Biochemist: The target is 8-oxo-dGTP diphosphatase.

Target sequence: MKLTTLCYIEKDGKMLFLHRNKKKNDVHKGKYIGLGGKLEPGESPDECVIREVKEESGLEIKHPVLRGVMTFPLFDGVEDWYTFLYSAHEFAGEISESDEGELHWVEKSDVERLDLWEGDRLFLDWMKRYEFFSAKFIYKDGQLQEYTVNI

Starting binder: VVKVKISPRSGDPKSSSPKAKKLFKDQEKKKEAKARKAKTRKEVIAVAIEVPREALEAVPGGKYTTHFIIR

This is the structural model for those sequences.
């Protein structure tokens, strides 16, 4: 079982994405995703999301808000992934380079044109409408097969 | 095969009335019909994303489950 965090940072009508284009063996290769990563032993999701955002971007997010819990059965073909989804509107610091890819501040009106996972298009829309949700996404060969959302 | 189910969550007063249940059933039928008319996978995903404004406006703050099969 893989436990992860995922955070979308917003400022001035833009959202921060990581274009996963630098690592050879990356399940997300070529995709735009939020910042986050795996929980360490004993780490809370709140601690993890702050640490991972700092590691991946140099930014220190303030008051991240838990927006949902998402399940991705066998997402990498090996294990079930569980993700704590966050949003953040406040941060300190300046962007620094990431080993996993390039960081982009993307106009919100341009987000739909990004190369996103199909399920990410869904939960990014839900984040505009709901404070919190629980969801499950089933993928096969990189394509979304079905989803369930509880609001 | 496309299948859509939209169910009010049990124990939610706003979504449990007969009127609310009918509205969720109507939304379910509309979304499924639209998804089945789609010609491409991209179009099916676009239908999945679409804002169900009528259902959301009819039961403000209502709790519900959507299950969407795209296969």

Structural biologist: Every structure and binding outcome here is a computed prediction, not a measurement.

Biochemist: Would the R71->N variant bind less well than its parent, the starting binder?

Structural biologist: No, it is predicted to bind better. At the binder's C-terminus, R71 makes a salt bridge with target E146 and a backbone hydrogen bond with target Q145. Asparagine gives up the bridge but still hydrogen-bonds to Q145, so a short, neutral amide may suit this spot. This variant becomes the parent.

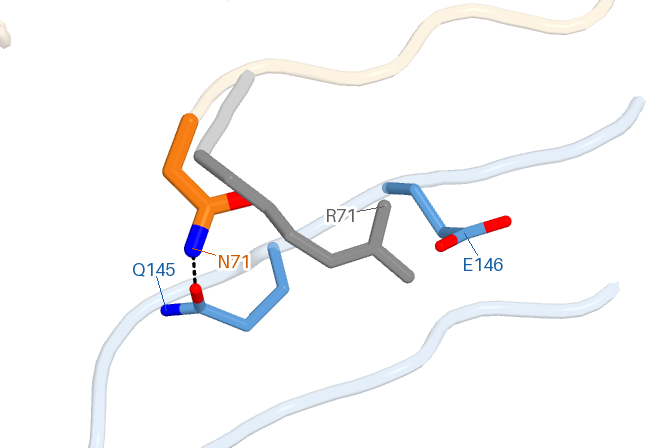
R71->N beside target Q145 and E146, with the old side chain gray, the new one orange and target residues blue. In every panel, a dashed line is a polar contact in that particular model; the discussion ignores those that don't recur across predictions.

Biochemist: Is I69->Q worth making?

Structural biologist: Not for binding, as no change is expected. In the binder's second strand, isoleucine and glutamine both rest against target E146, which suggests this contact doesn't need a hydrophobic side chain. The parent keeps I69.

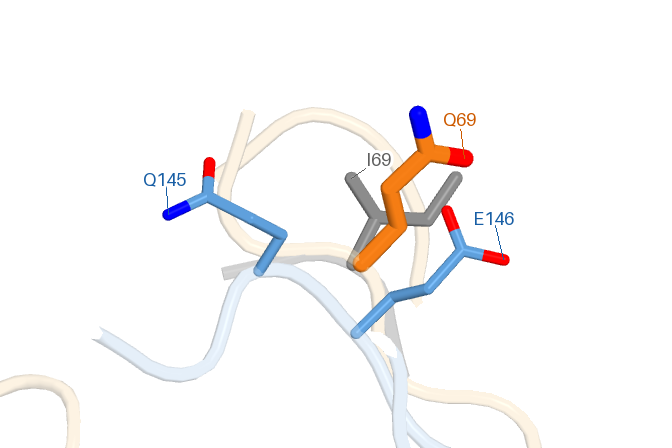
I69->Q with target Q145 and E146.

Biochemist: Does R41->N raise, lower or preserve binding?

Structural biologist: It lowers predicted binding sharply. From the binder's second helix, R41 forms a salt bridge with target E118, lies against Q143 and hydrogen-bonds to the backbone of L144. Asparagine manages only a hydrogen bond to E118, probably lacking the reach and charge for the rest. R41 stays.

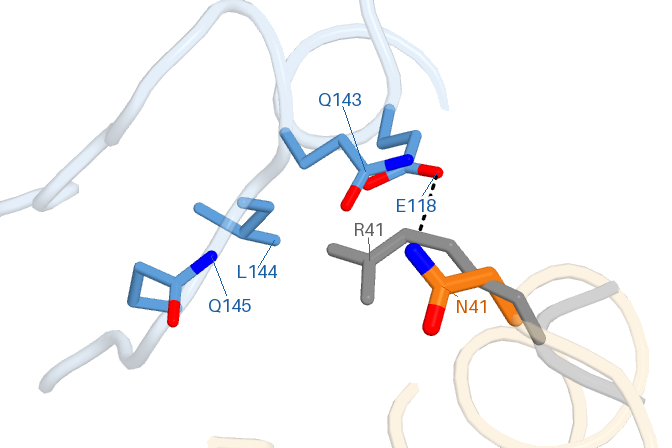
R41->N with target E118, Q143, L144 and Q145.

Biochemist: Is the binder worse than the parent after R9->G?

Structural biologist: Yes, it is modelled to bind worse. R9 reaches from a binder loop to target N150 and I151, hydrogen-bonding to the latter's backbone. Glycine has no side chain and makes no lasting contact, which likely loosens the hold on the target's C-terminus. R9 is kept.

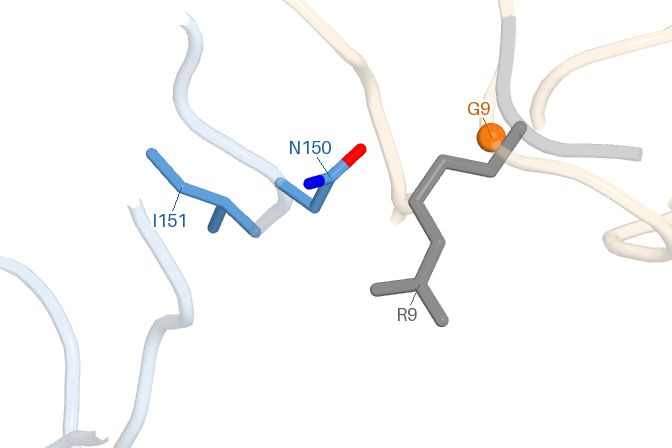
R9->G with target N150 and I151.

Biochemist: Does P52->S undermine what the parent already does well?

Structural biologist: No, it builds on it, with better predicted binding. P52, in the binder's second helix, has no stable contact with the target. Serine hydrogen-bonds to target D125 and sits against Y130, with a backbone hydrogen bond to that tyrosine too. Binder L56 also comes to touch target R129. The new bonds probably help, and removing proline may relax the helix. S52 is carried forward.

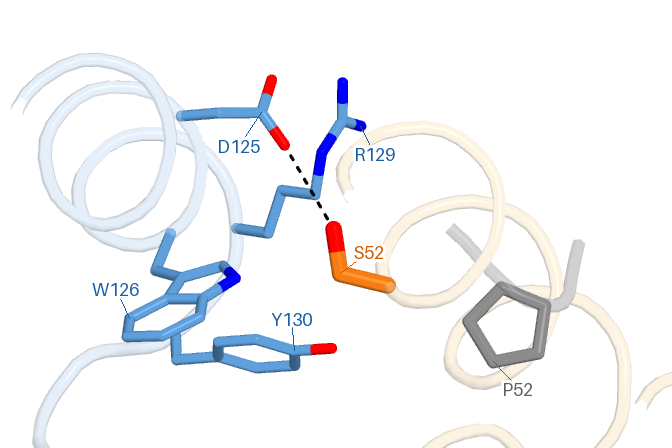
P52->S, with the old binder overlaid on the new pose, near target D125, W126, R129 and Y130.

Biochemist: Would the binder bind better or worse after R53->D?

Structural biologist: Worse, by the prediction. R53, on the same helix, forms a salt bridge with target D125 but lies near the positive R129. Aspartate reverses this, pairing with R129 while placing its negative charge near D125. The pairing with D125 seems the more useful, or the longer side chain may fit better. R53 remains.

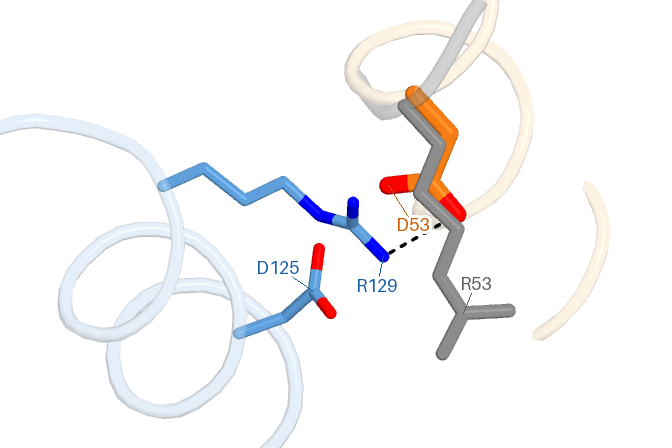
R53->D with target D125 and R129.

Biochemist: Would the I49->R variant bind less well than the parent?

Structural biologist: Yes, far less well in the model. I49, in the binder's second helix, lies against target D125. Arginine keeps that contact, touches target L122 and gains a salt bridge with E112. However, binder R9 loses its hold on target I151, and binder S52 loses its backbone hydrogen bond to target Y130. Fitting in the long, charged side chain may shift the binder. I49 stays.

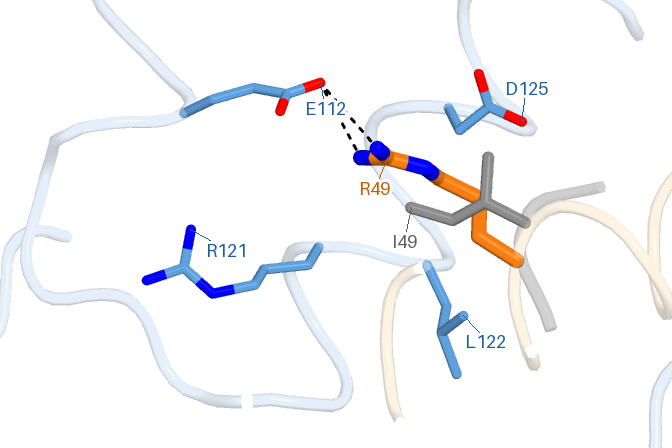
I49->R with target E112, R121, L122 and D125.

Biochemist: What about A48->V? Is it worth it?

Structural biologist: Probably not, since binding is predicted to fall steeply. Either residue at this binder helix position touches target Y147. With valine, binder L56 gains contacts with target W126 and I151, but binder I45 leaves target R121 and binder S52 loses its backbone bond to target Y130. I infer that the branched side chain is too bulky and displaces the helix. A48 is retained.

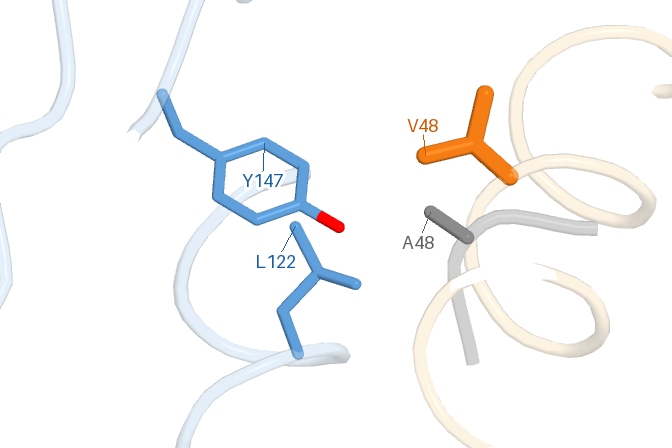
A48->V with target L122 and Y147.

Biochemist: Tell me whether H67->Y raises, lowers or preserves binding.

Structural biologist: It greatly lowers computed binding. H67, in the binder's second strand, hydrogen-bonds to target E146. Tyrosine instead lies against target Y147 and pairs with its backbone, while binder A48 loses contact with Y147 and binder L56 with target R129. Both the lost hydrogen bond and a rearrangement around the larger ring could contribute. The parent keeps H67.

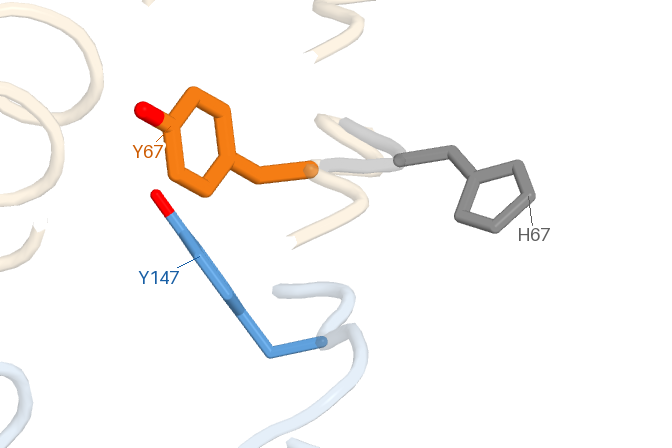
H67->Y, with the old binder overlaid on the new pose, beside target Y147.

Biochemist: Does T66->I leave a worse binder than the parent?

Structural biologist: No, it is expected to bind better. On that same strand, T66 touches target Y147 and pairs with the backbone of V149. Isoleucine preserves both interactions and also nestles against V149. A larger, wholly nonpolar side chain plausibly suits those hydrophobic neighbors, and its beta branching is still well suited to a strand. I66 joins the parent.

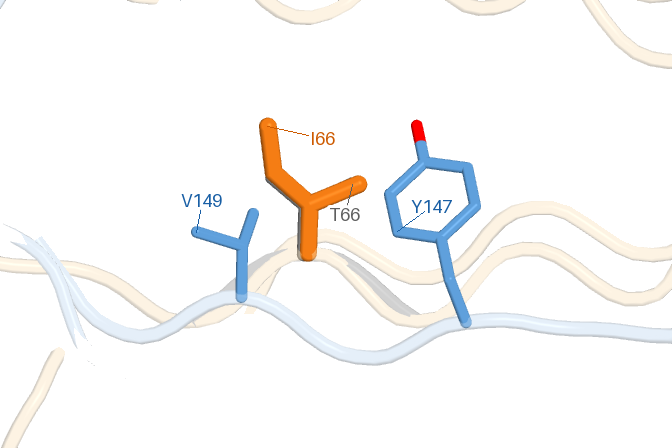
T66->I with target Y147 and V149.

Biochemist: Does I69->T undermine the parent's binding?

Structural biologist: No, it is predicted to keep pace. Threonine leans on target E146 as isoleucine does, so a smaller, more polar side chain appears to make little difference at this strand position. The parent is unchanged.

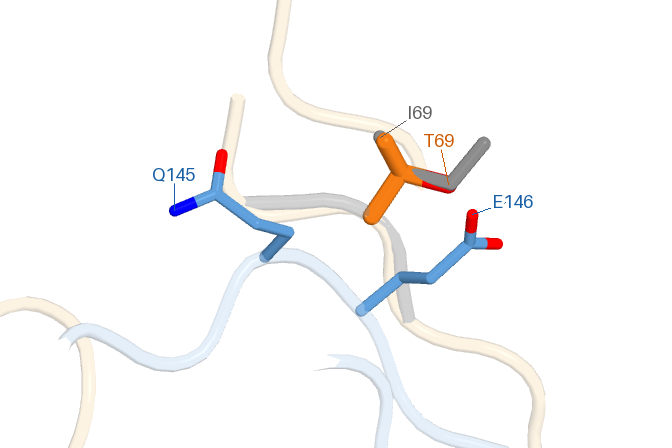
I69->T with target Q145 and E146.

Biochemist: Would binding be better or worse after A55->L?

Structural biologist: Neither, it is expected to be similar. At this position in the binder's second helix, neither alanine nor leucine consistently reaches the target. Some contacts shift elsewhere, but the added hydrophobic bulk seems to find no partner. A55 stays.

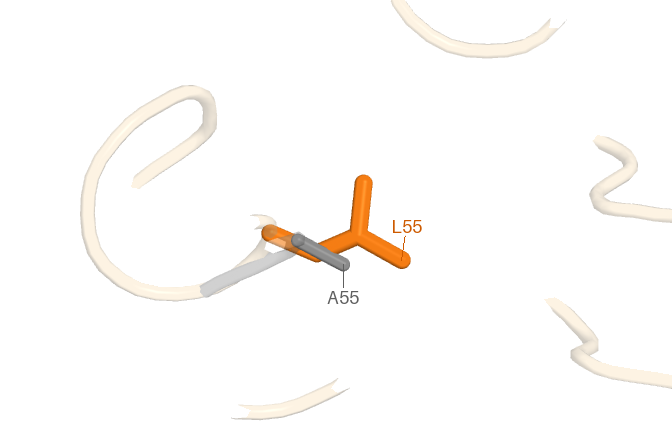
A55->L, with no target residue near enough to be drawn.

Biochemist: Would the Y64->I variant bind less well than the parent?

Structural biologist: No, about as well in the prediction. Y64, in the binder's second strand, hydrogen-bonds to target Y130 and rests on I151. Isoleucine loses both contacts but keeps the backbone pairing with I151, and binder L56 now touches that residue. The backbone pairing may be what matters most, or the new packing may compensate. Y64 is kept.

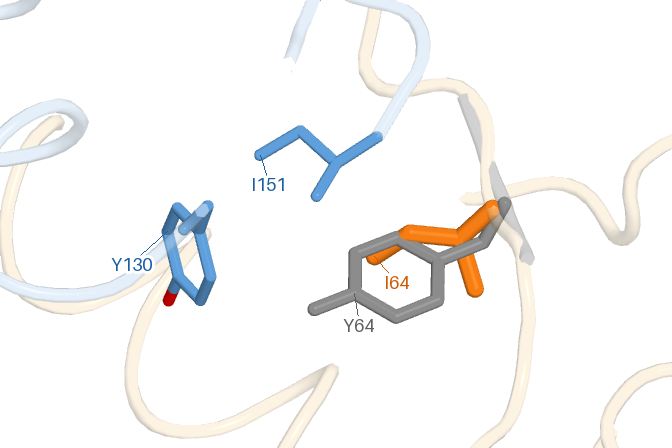
Y64->I with target Y130 and I151.

Biochemist: Is G62->Y a worthwhile mutation?

Structural biologist: Probably not, as a large drop in binding is predicted. G62, in the binder loop before the second strand, only grazes target I151, and tyrosine finds no lasting contact. Elsewhere, binder I45 and A48 lose their packing against target R121 and Y147, respectively. The local contacts don't explain so large a drop, though glycine may allow a loop shape that tyrosine disfavors. G62 remains.

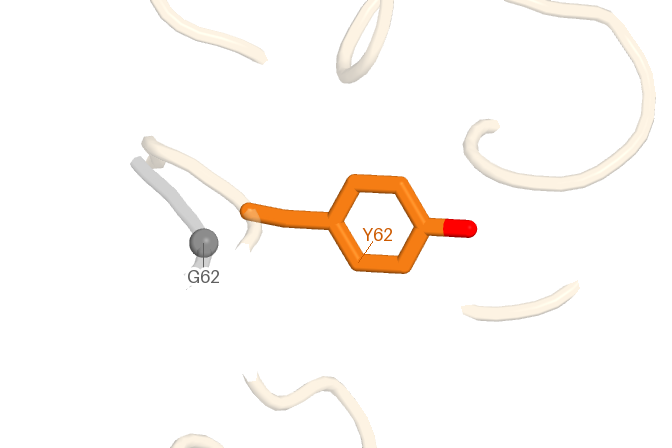
G62->Y, with no target residue close enough to appear.

Biochemist: Does L56->E raise, lower or preserve binding?

Structural biologist: It raises predicted binding. From the binder's second helix, leucine and glutamate both lie against target R129 and Y130, so the contacts alone don't account for the gain. A negative charge near R129 may help, although no salt bridge appears. E56 is carried forward.

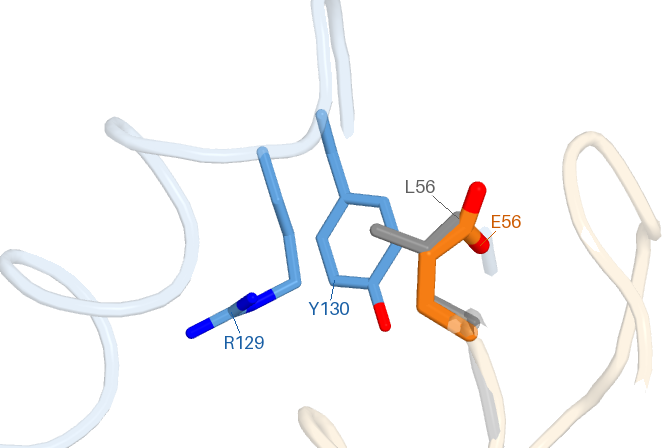
L56->E with target R129 and Y130.

Biochemist: Is the binder any worse after I69->L?

Structural biologist: No, its modelled binding is about the same. Leucine touches target E146, as isoleucine does. Elsewhere, binder S52 gains a hydrogen bond to target R129, while binder R53 loses both its bridge to target D125 and its like-charge approach to R129. Together with the glutamine and threonine variants, this suggests a tolerant position. I69 stays.

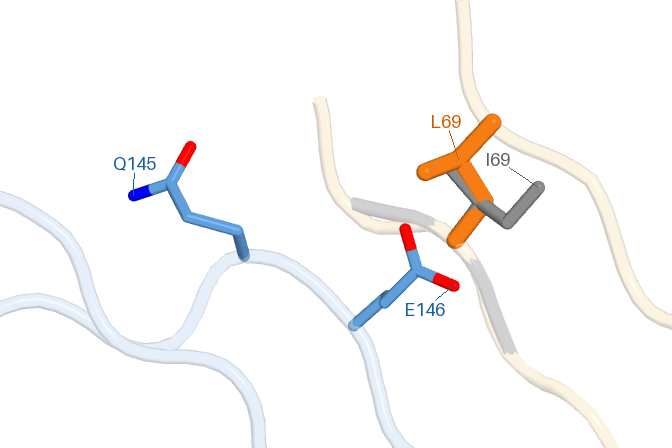
I69->L with target Q145 and E146.

Biochemist: Which design is best overall?

Structural biologist: The one carrying P52->S/L56->E/T66->I/R71->N. It is predicted to bind far better than the starting binder, and its interface is modelled with confidence.

Final binder: VVKVKISPRSGDPKSSSPKAKKLFKDQEKKKEAKARKAKTRKEVIAVAIEVSREAEEAVPGGKYTIHFIIN

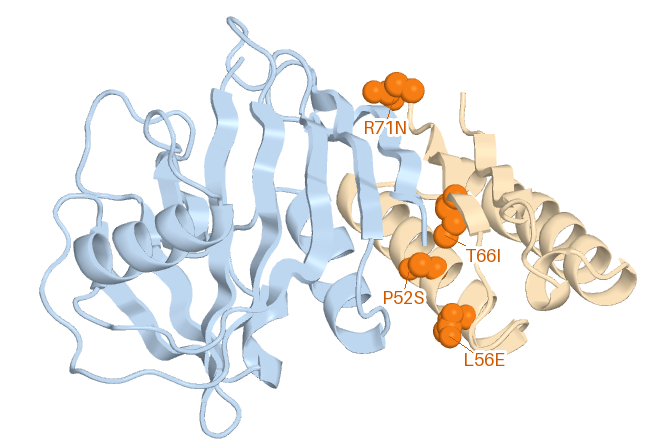
The whole final complex, with the target pale blue, the binder pale orange and the side chains that differ from the start as orange spheres.

Biochemist: So what does this target want from a binder?

Structural biologist: The predictions favor a binder strand that pairs with the target's backbone from Q145 to I151, alongside a helix covering the target's surface from E118 to Y130. Along the binder's strand and tail, they favor a nonpolar, branched side chain at 66 against target Y147 and V149, histidine at 67 for target E146, and a short amide at 71 for target Q145. Long arginines at binder positions 9 and 41 appear to secure the two ends of the interface.

On the binder helix, they favor a small alanine at 48, isoleucine over arginine at 49, and serine at 52, which in the final model hydrogen-bonds to target W126 and, through the backbone, to Y130. Charge preferences are local: positive at binder 53 near target D125, and negative at binder 56 near target R129.

They argue against shortening the binder's arginines at 9 and 41, reversing the charge at 53, or placing bulkier residues at 48, 49, 62 and 67, even when a new contact appears. Binder positions 55, 64 and 69 tolerate the mutations tried, with no predicted gain.